Nanobody mutations and binding to Stringent starvation protein B

The target is Stringent starvation protein B: MSQTEPPEDLMQYEAMAQDALRGVVKAALKKAAAPGGLPEPHHLYITFKTKAAGVSGPQDLLSKYPDEMTIVLQHQYWDLAPGETFFSVTLKFGGQPKRLSVPYAALTRFYDPSVQFALQFSAPEIIEDEPEPDPEPEDKANQGASGDEGPKIVSLDQFRKK

The starting nanobody, numbered sequentially along its chain: QVQLVESGGGLVQAGGSLRLSCAASGSFSSILEMGWYRQAPGKERELVAAIIGFAFIKYADSVKGRFTISRDNAKNTVYLQMNSLKPEDTAVYYCNFKVLKDGVFLGDAEDYWGKGTPVTVSS

Folding the sequences together gives this model.
Amino acid sequence: MSQTEPPEDLMQYEAMAQDALRGVVKAALKKAAAPGGLPEPHHLYITFKTKAAGVSGPQDLLSKYPDEMTIVLQHQYWDLAPGETFFSVTLKFGGQPKRLSVPYAALTRFYDPSVQFALQFSAPEIIEDEPEPDPEPEDKANQGASGDEGPKIVSLDQFRKK
Amino acid sequence: QVQLVESGGGLVQAGGSLRLSCAASGSFSSILEMGWYRQAPGKERELVAAIIGFAFIKYADSVKGRFTISRDNAKNTVYLQMNSLKPEDTAVYYCNFKVLKDGVFLGDAEDYWGKGTPVTVSS
Repeated sequence: MSQTEPPEDLMQYEAMAQDALRGVVKAALKKAAAPGGLPEPHHLYITFKTKAAGVSGPQDLLSKYPDEMTIVLQHQYWDLAPGETFFSVTLKFGGQPKRLSVPYAALTRFYDPSVQFALQFSAPEIIEDEPEPDPEPEDKANQGASGDEGPKIVSLDQFRKK
Repeated sequence: QVQLVESGGGLVQAGGSLRLSCAASGSFSSILEMGWYRQAPGKERELVAAIIGFAFIKYADSVKGRFTISRDNAKNTVYLQMNSLKPEDTAVYYCNFKVLKDGVFLGDAEDYWGKGTPVTVSS
């Protein structure tokens, strides 16, 4: 009966596979940035660690989502610029245009509900925290969260352990 | 395996309120959507409300302003508060979770459905 621990994977194939799959996101964003945008009815939900290295944007926006943030690329996005290691995009929040830059390495989820296609990635390394607490979120029906904190974010440990 | 358990349905007079709940248990790595669908006799199942990701909420036009979807993150539970109920809301209501399986980094989200909870709104 097998009682042995799994052999140590010195090649780190899981990490290699996840890095390759971030390339799928890059390719999808290049399609979204092409003239005409995404073909209907495709639209993208992209989740990233807000405190990961290389994430930048307005502090008032990022501070509302100190752990993870999800953006939607459907109708109201502009100047989508997929680079080699990160993408930038302008989105409206509360009617105001705001620009975000997000490294592909910061992504934790990518989801196209039109075809139920999904990718999931291990959590990236976190930049040192700022000590300021979040203000209480006030989301409404139009765009808002339910007002509770989401389920525990799936961590790297859940991927590697049962 | 994932199990969804719905509760809160029943018989109510028009203008009344009901709150549905649905709790998920079992093994899954990520919840991509949580939602409520309904099916009236002789009709196709239709979306009522869904939460996509952590924050993005969609409602069917017929329920906007009357129904509110919410969730309890600690319990993997989704709720539907149904106010100002009309006879047209009579249906079996189904909880739906779309999840990514344990250990999957790429794949189609899998649908899981509850057994359904009947809601009858009398005139």

All structures and binding changes described here are computed predictions, not experimental observations.

What does L32P+L106D do to the starting design, the first parent? The pair is predicted to destabilize the complex. In the parent, Leu32 of CDR1 rests against target Tyr111, and Leu106 of CDR3 against target Leu21, Phe117 and Leu119. The variant cannot be placed reliably on the target, so its contacts are unknown. Aspartate probably suits that hydrophobic patch poorly, and proline may distort CDR1, but either could be responsible.

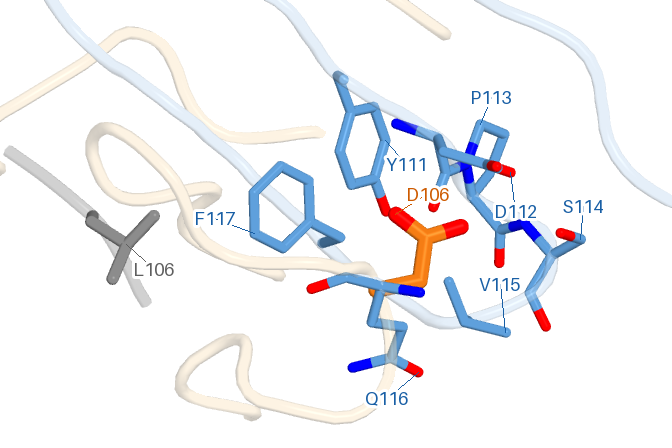
L106D is overlaid on the parent's pose, with the old side chain gray, the new one orange, and target residues including Tyr111, Gln116 and Phe117 blue. These views use one predicted model apiece and draw its polar contacts as dashes; only those that persist from model to model count as bonds in the text.

How does A109S, in CDR3, compare with the same parent? It scores below it. Binder Ala109 hydrogen-bonds through its backbone to target Gln116, including to that residue's own backbone. Serine could in principle do the same, yet the variant has no dependable pose. The added hydroxyl may be awkward where the chains run close, though the contacts do not settle this.

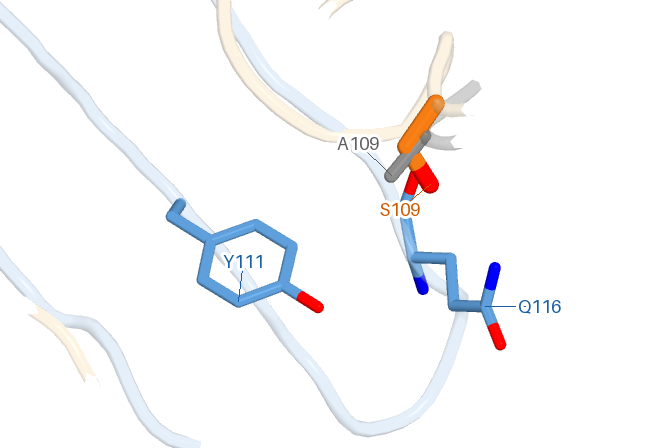
A109S is shown on the parent's pose beside target Tyr111 and Gln116.

What follows from S30N+F105N? The predicted effect is negative. Ser30 in CDR1 hydrogen-bonds to target Gln120, while Phe105 in CDR3 lies against Glu14 and Gln18 of a target helix and bonds to the backbone of Gln120. The variant's position is uncertain. A small polar asparagine would likely cover less of the helix than the aromatic ring does, although the mutation at position 30 may also contribute.

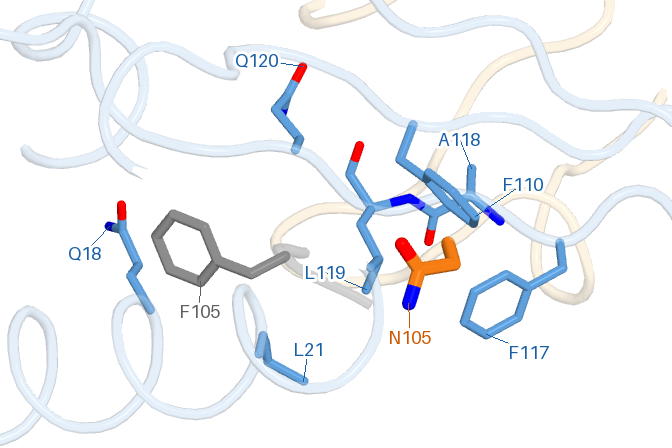
F105N is superimposed on the parent's pose, with target Gln18, Leu21 and Gln120 among the residues drawn.

How does S30H+G107F fare? It is computed to be unfavorable. Binder Ser30 again gives up the side chain it had beside target Gln120, and Gly107 in CDR3 is a residue whose backbone pairs with that of target Ala118. No trustworthy arrangement emerges for the variant. A bulky side chain at 107 could hinder the approach to the target strand, but its effect cannot be separated from the histidine's.

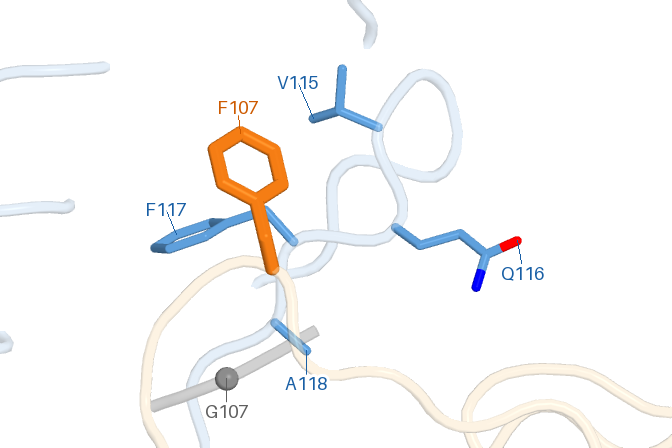
G107F appears on the parent's pose alongside target Val115, Gln116, Phe117 and Ala118.

What is the effect of I52F, in CDR2? It is predicted to impair binding. Binder Ile52 sits against target Tyr45 and Tyr111, whereas the contacts of Phe52 cannot be assigned. Both side chains are hydrophobic, so size or shape is the likelier problem: a rigid ring may not fit where branched isoleucine does.

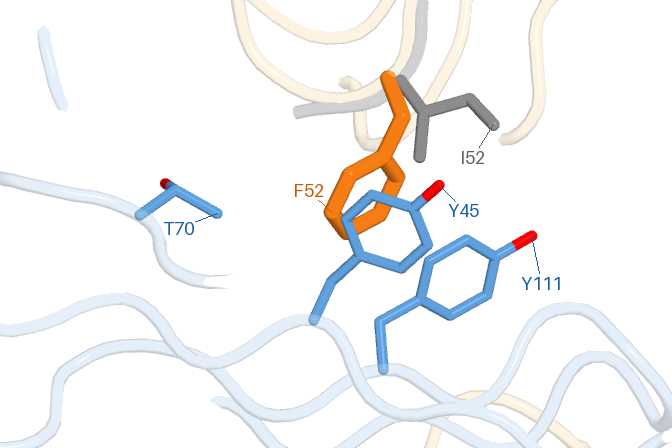
I52F is laid over the parent's pose near target Tyr45, Thr70 and Tyr111.

Where does M34F, in CDR1, stand relative to the parent? This variant scores below it. Binder Met34 has no lasting contact with the target, and the variant's placement is unresolved, so contacts offer no explanation. The ring might disturb the nanobody's own packing beneath the loop.

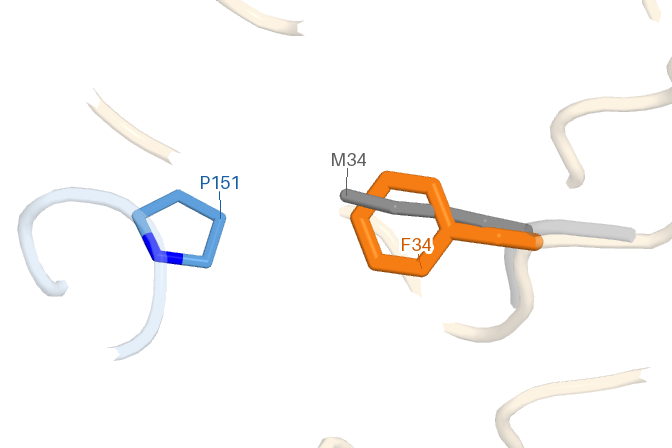
M34F is drawn on the parent's pose with target Pro151.

What happens with K98N+V104Q, both in CDR3? Together they are predicted to destabilize the complex. Binder Lys98 lies along target Gln116, while binder Val104 only grazes target Gln120. The variant yields no reliable binding geometry. The shorter asparagine might fail to reach Gln116, but neither mutation is tested alone.

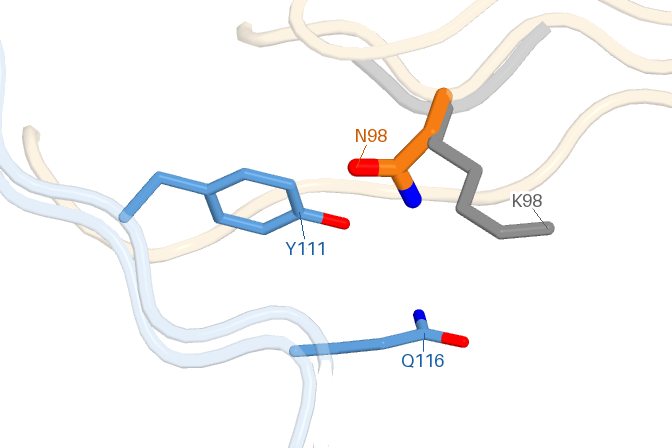
K98N is overlaid on the parent's pose next to target Tyr111 and Gln116.

How does the complex respond to Y59H+L100I? The predicted effect is negative. Tyr59 in CDR2 makes no persistent target contact, while Leu100 in CDR3 meets target Ala118 and Gln120. The new contacts are uncertain. Isoleucine branches closer to the backbone and may fit this strand less well, or the histidine may act indirectly.

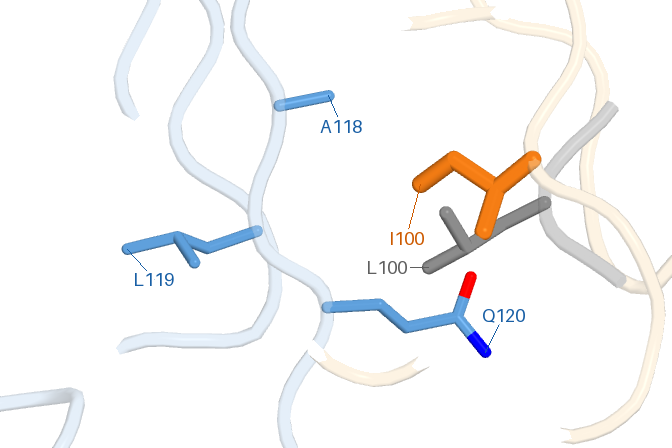
L100I is shown with target Ala118, Leu119 and Gln120.

What comes of M34F+A109N? The combination is computed to be unfavorable. It alters binder Met34, which has no stable target partner, and binder Ala109, whose backbone bonds to target Gln116, and it leaves the pose undetermined. Since M34F alone already scores below the parent, this says little about asparagine at 109.

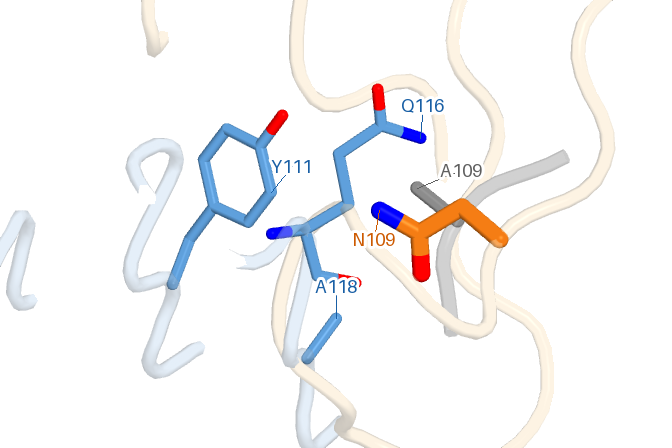
A109N is placed on the parent's pose among target Tyr111, Gln116 and Ala118.

What about I52F+L106T? This pair is predicted to impair binding. In the parent, Ile52 touches target Tyr45 and Tyr111, and Leu106 touches target Leu21, Phe117 and Leu119. The variant cannot be positioned with any certainty. Smaller, more polar threonine may cover the hydrophobic patch poorly, but I52F could account for the result by itself.

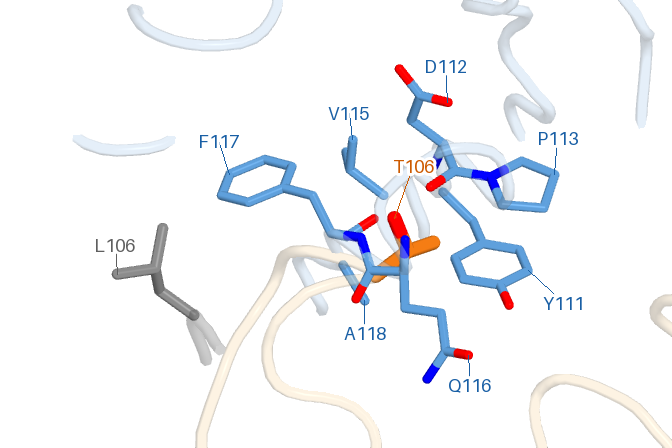
L106T is superimposed on the parent's pose, with target residues including Tyr111, Gln116, Phe117 and Ala118.

What does D108R, in CDR3, do? It is predicted to stabilize the complex greatly, and this variant becomes the parent. Binder Asp108 only brushes target Val115, Gln116 and Phe117, whereas Arg108 settles against Gln116. Elsewhere, binder Phe56 loses its contact with target Ile71. Arginine's long side chain plausibly offers more surface to the target strand. No salt bridge appears, so whether removing a negative charge or adding a positive one also matters is unclear.

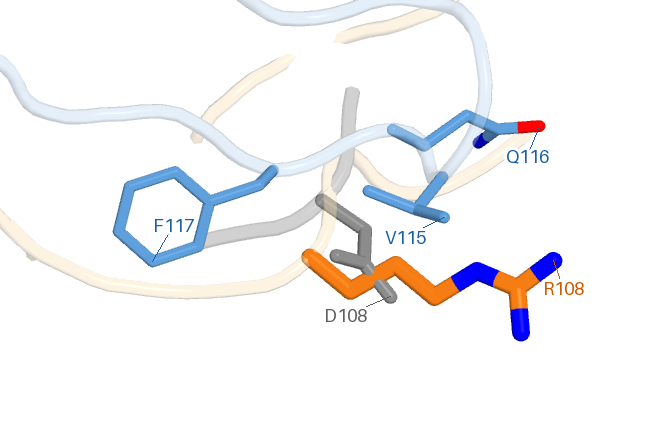
D108R is shown beside target Val115, Gln116 and Phe117.

With Arg108 in place, how does Y59I+F105I compare? It scores about level with the parent and is not carried forward. Binder position 59 has no steady partner before or after. Binder Ile105 keeps phenylalanine's contacts with target Glu14, Gln18 and Leu21 and the backbone bond to Gln120, but loses the packing against Ala17 and Gln120. The nanobody shifts, and its Lys98 gains a hydrogen bond to target Gln116. This suggests that position 105 can manage with a hydrophobic side chain that is not aromatic.

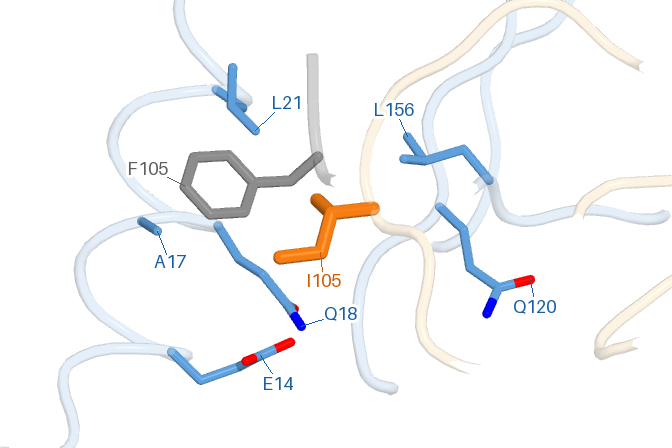
F105I appears with target residues including Glu14, Ala17, Gln18, Leu21 and Gln120.

What is the result of G107V, in CDR3? It is computed to be strongly unfavorable. Binder Val107 retains glycine's backbone hydrogen bond to target Ala118, but the nanobody moves, and its Phe56 picks up a contact with target Val154. These contacts do not explain so large a drop. Glycine permits close approach and backbone angles that branched valine resists, so the bond may survive only at the cost of strain.

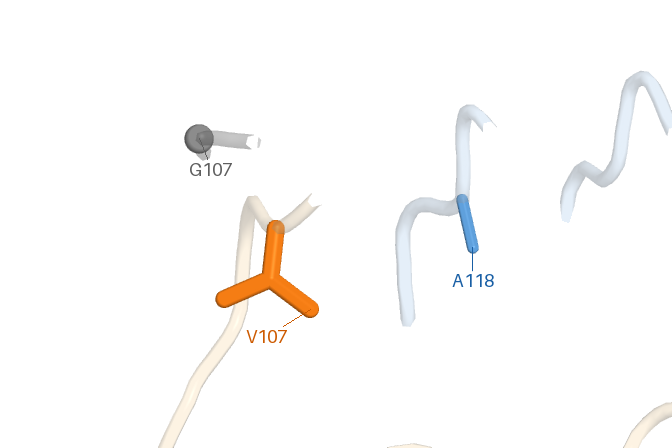
G107V is drawn with target Ala118.

How does G53L+L106Y turn out? It is predicted to improve binding, and both mutations join D108R in a new parent. In CDR2, Gly53 scarcely reaches target Tyr45 and Thr70, whereas Leu53 nestles against both, as well as Arg109 and Tyr111. In CDR3, Tyr106 keeps leucine's contact with target Leu21 but gives up Phe117 and Leu119. The pose adjusts, bringing binder Leu32 against target Ala118. Leu53 may fill vacant space over the target's strands, but no variant isolates it, so the gain belongs to the pair.

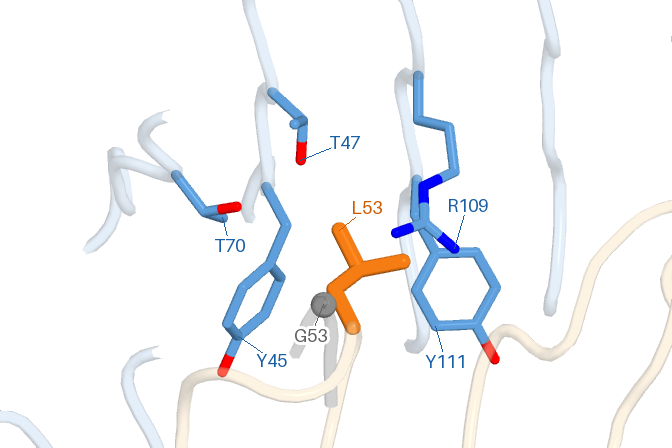
G53L is shown among target Tyr45, Thr47, Thr70, Arg109 and Tyr111.

What does L32R+D111R do to this parent? The predicted effect is strongly negative, and the parent is kept. Leu32 in CDR1 lies against target Tyr111 and Ala118, and Asp111 in CDR3 hydrogen-bonds to target Gln116. The variant has no credible pose. Arginine at 32 would bring charge into a largely nonpolar contact near target Arg109, and arginine at 111 cannot accept hydrogen bonds as aspartate's side chain does. Either or both may be to blame.

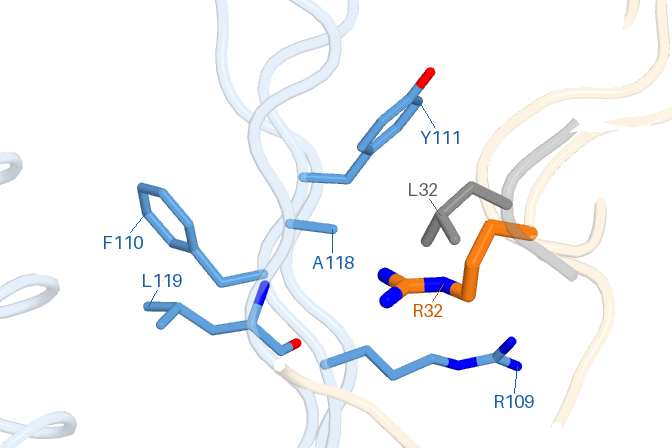
L32R is overlaid on the parent's pose, with target residues including Arg109, Tyr111 and Ala118.

The best design overall carries G53L+L106Y+D108R, scores far above the start and has a confidently predicted interface: QVQLVESGGGLVQAGGSLRLSCAASGSFSSILEMGWYRQAPGKERELVAAIILFAFIKYADSVKGRFTISRDNAKNTVYLQMNSLKPEDTAVYYCNFKVLKDGVFYGRAEDYWGKGTPVTVSS

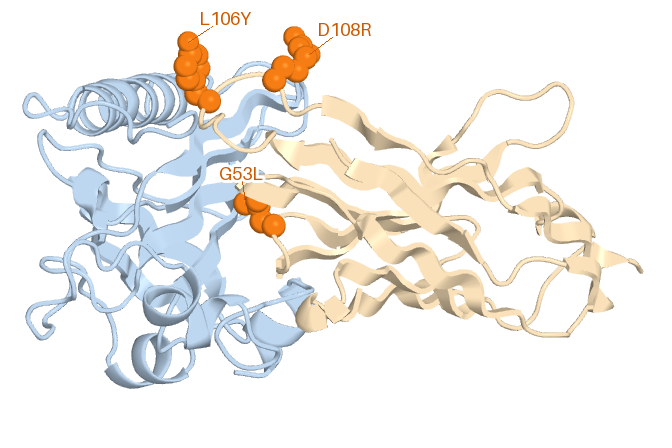
The whole final complex shows the target in pale blue, the binder in pale orange, and the side chains changed by G53L+L106Y+D108R as orange spheres.

The predictions favor a binder whose CDR3 runs along a target strand, pairing the backbones of binder residues 105, 107 and 109 with target Gln120, Ala118 and Gln116, respectively. Glycine at 107 and alanine at 109 suit this close approach. Substantial hydrophobic or aromatic side chains at 105 and 106 cover the target helix around Leu21, while binder Leu100 meets target Ala118, and binder Lys98 and Asp111 engage target Gln116. At 108, arginine is much preferred to aspartate, although its packing against Gln116 is not among the final design's contacts.

On the target surface formed by Tyr45, Thr70, Arg109 and Tyr111, the predictions favor well-fitted hydrophobic side chains: binder Leu32, Ile52, Leu53, Phe54 and Phe56. Hydrogen bonds from CDR1, including those of Ser30 and Glu33, complete the interface. The clearest mutations to avoid are G107V, A109S, I52F and M34F, each computed to be unfavorable alone. Small polar or charged residues at 105 and 106, proline or arginine at 32, and charge reversal at binder position 111 also look unpromising, though that evidence comes only from paired mutations.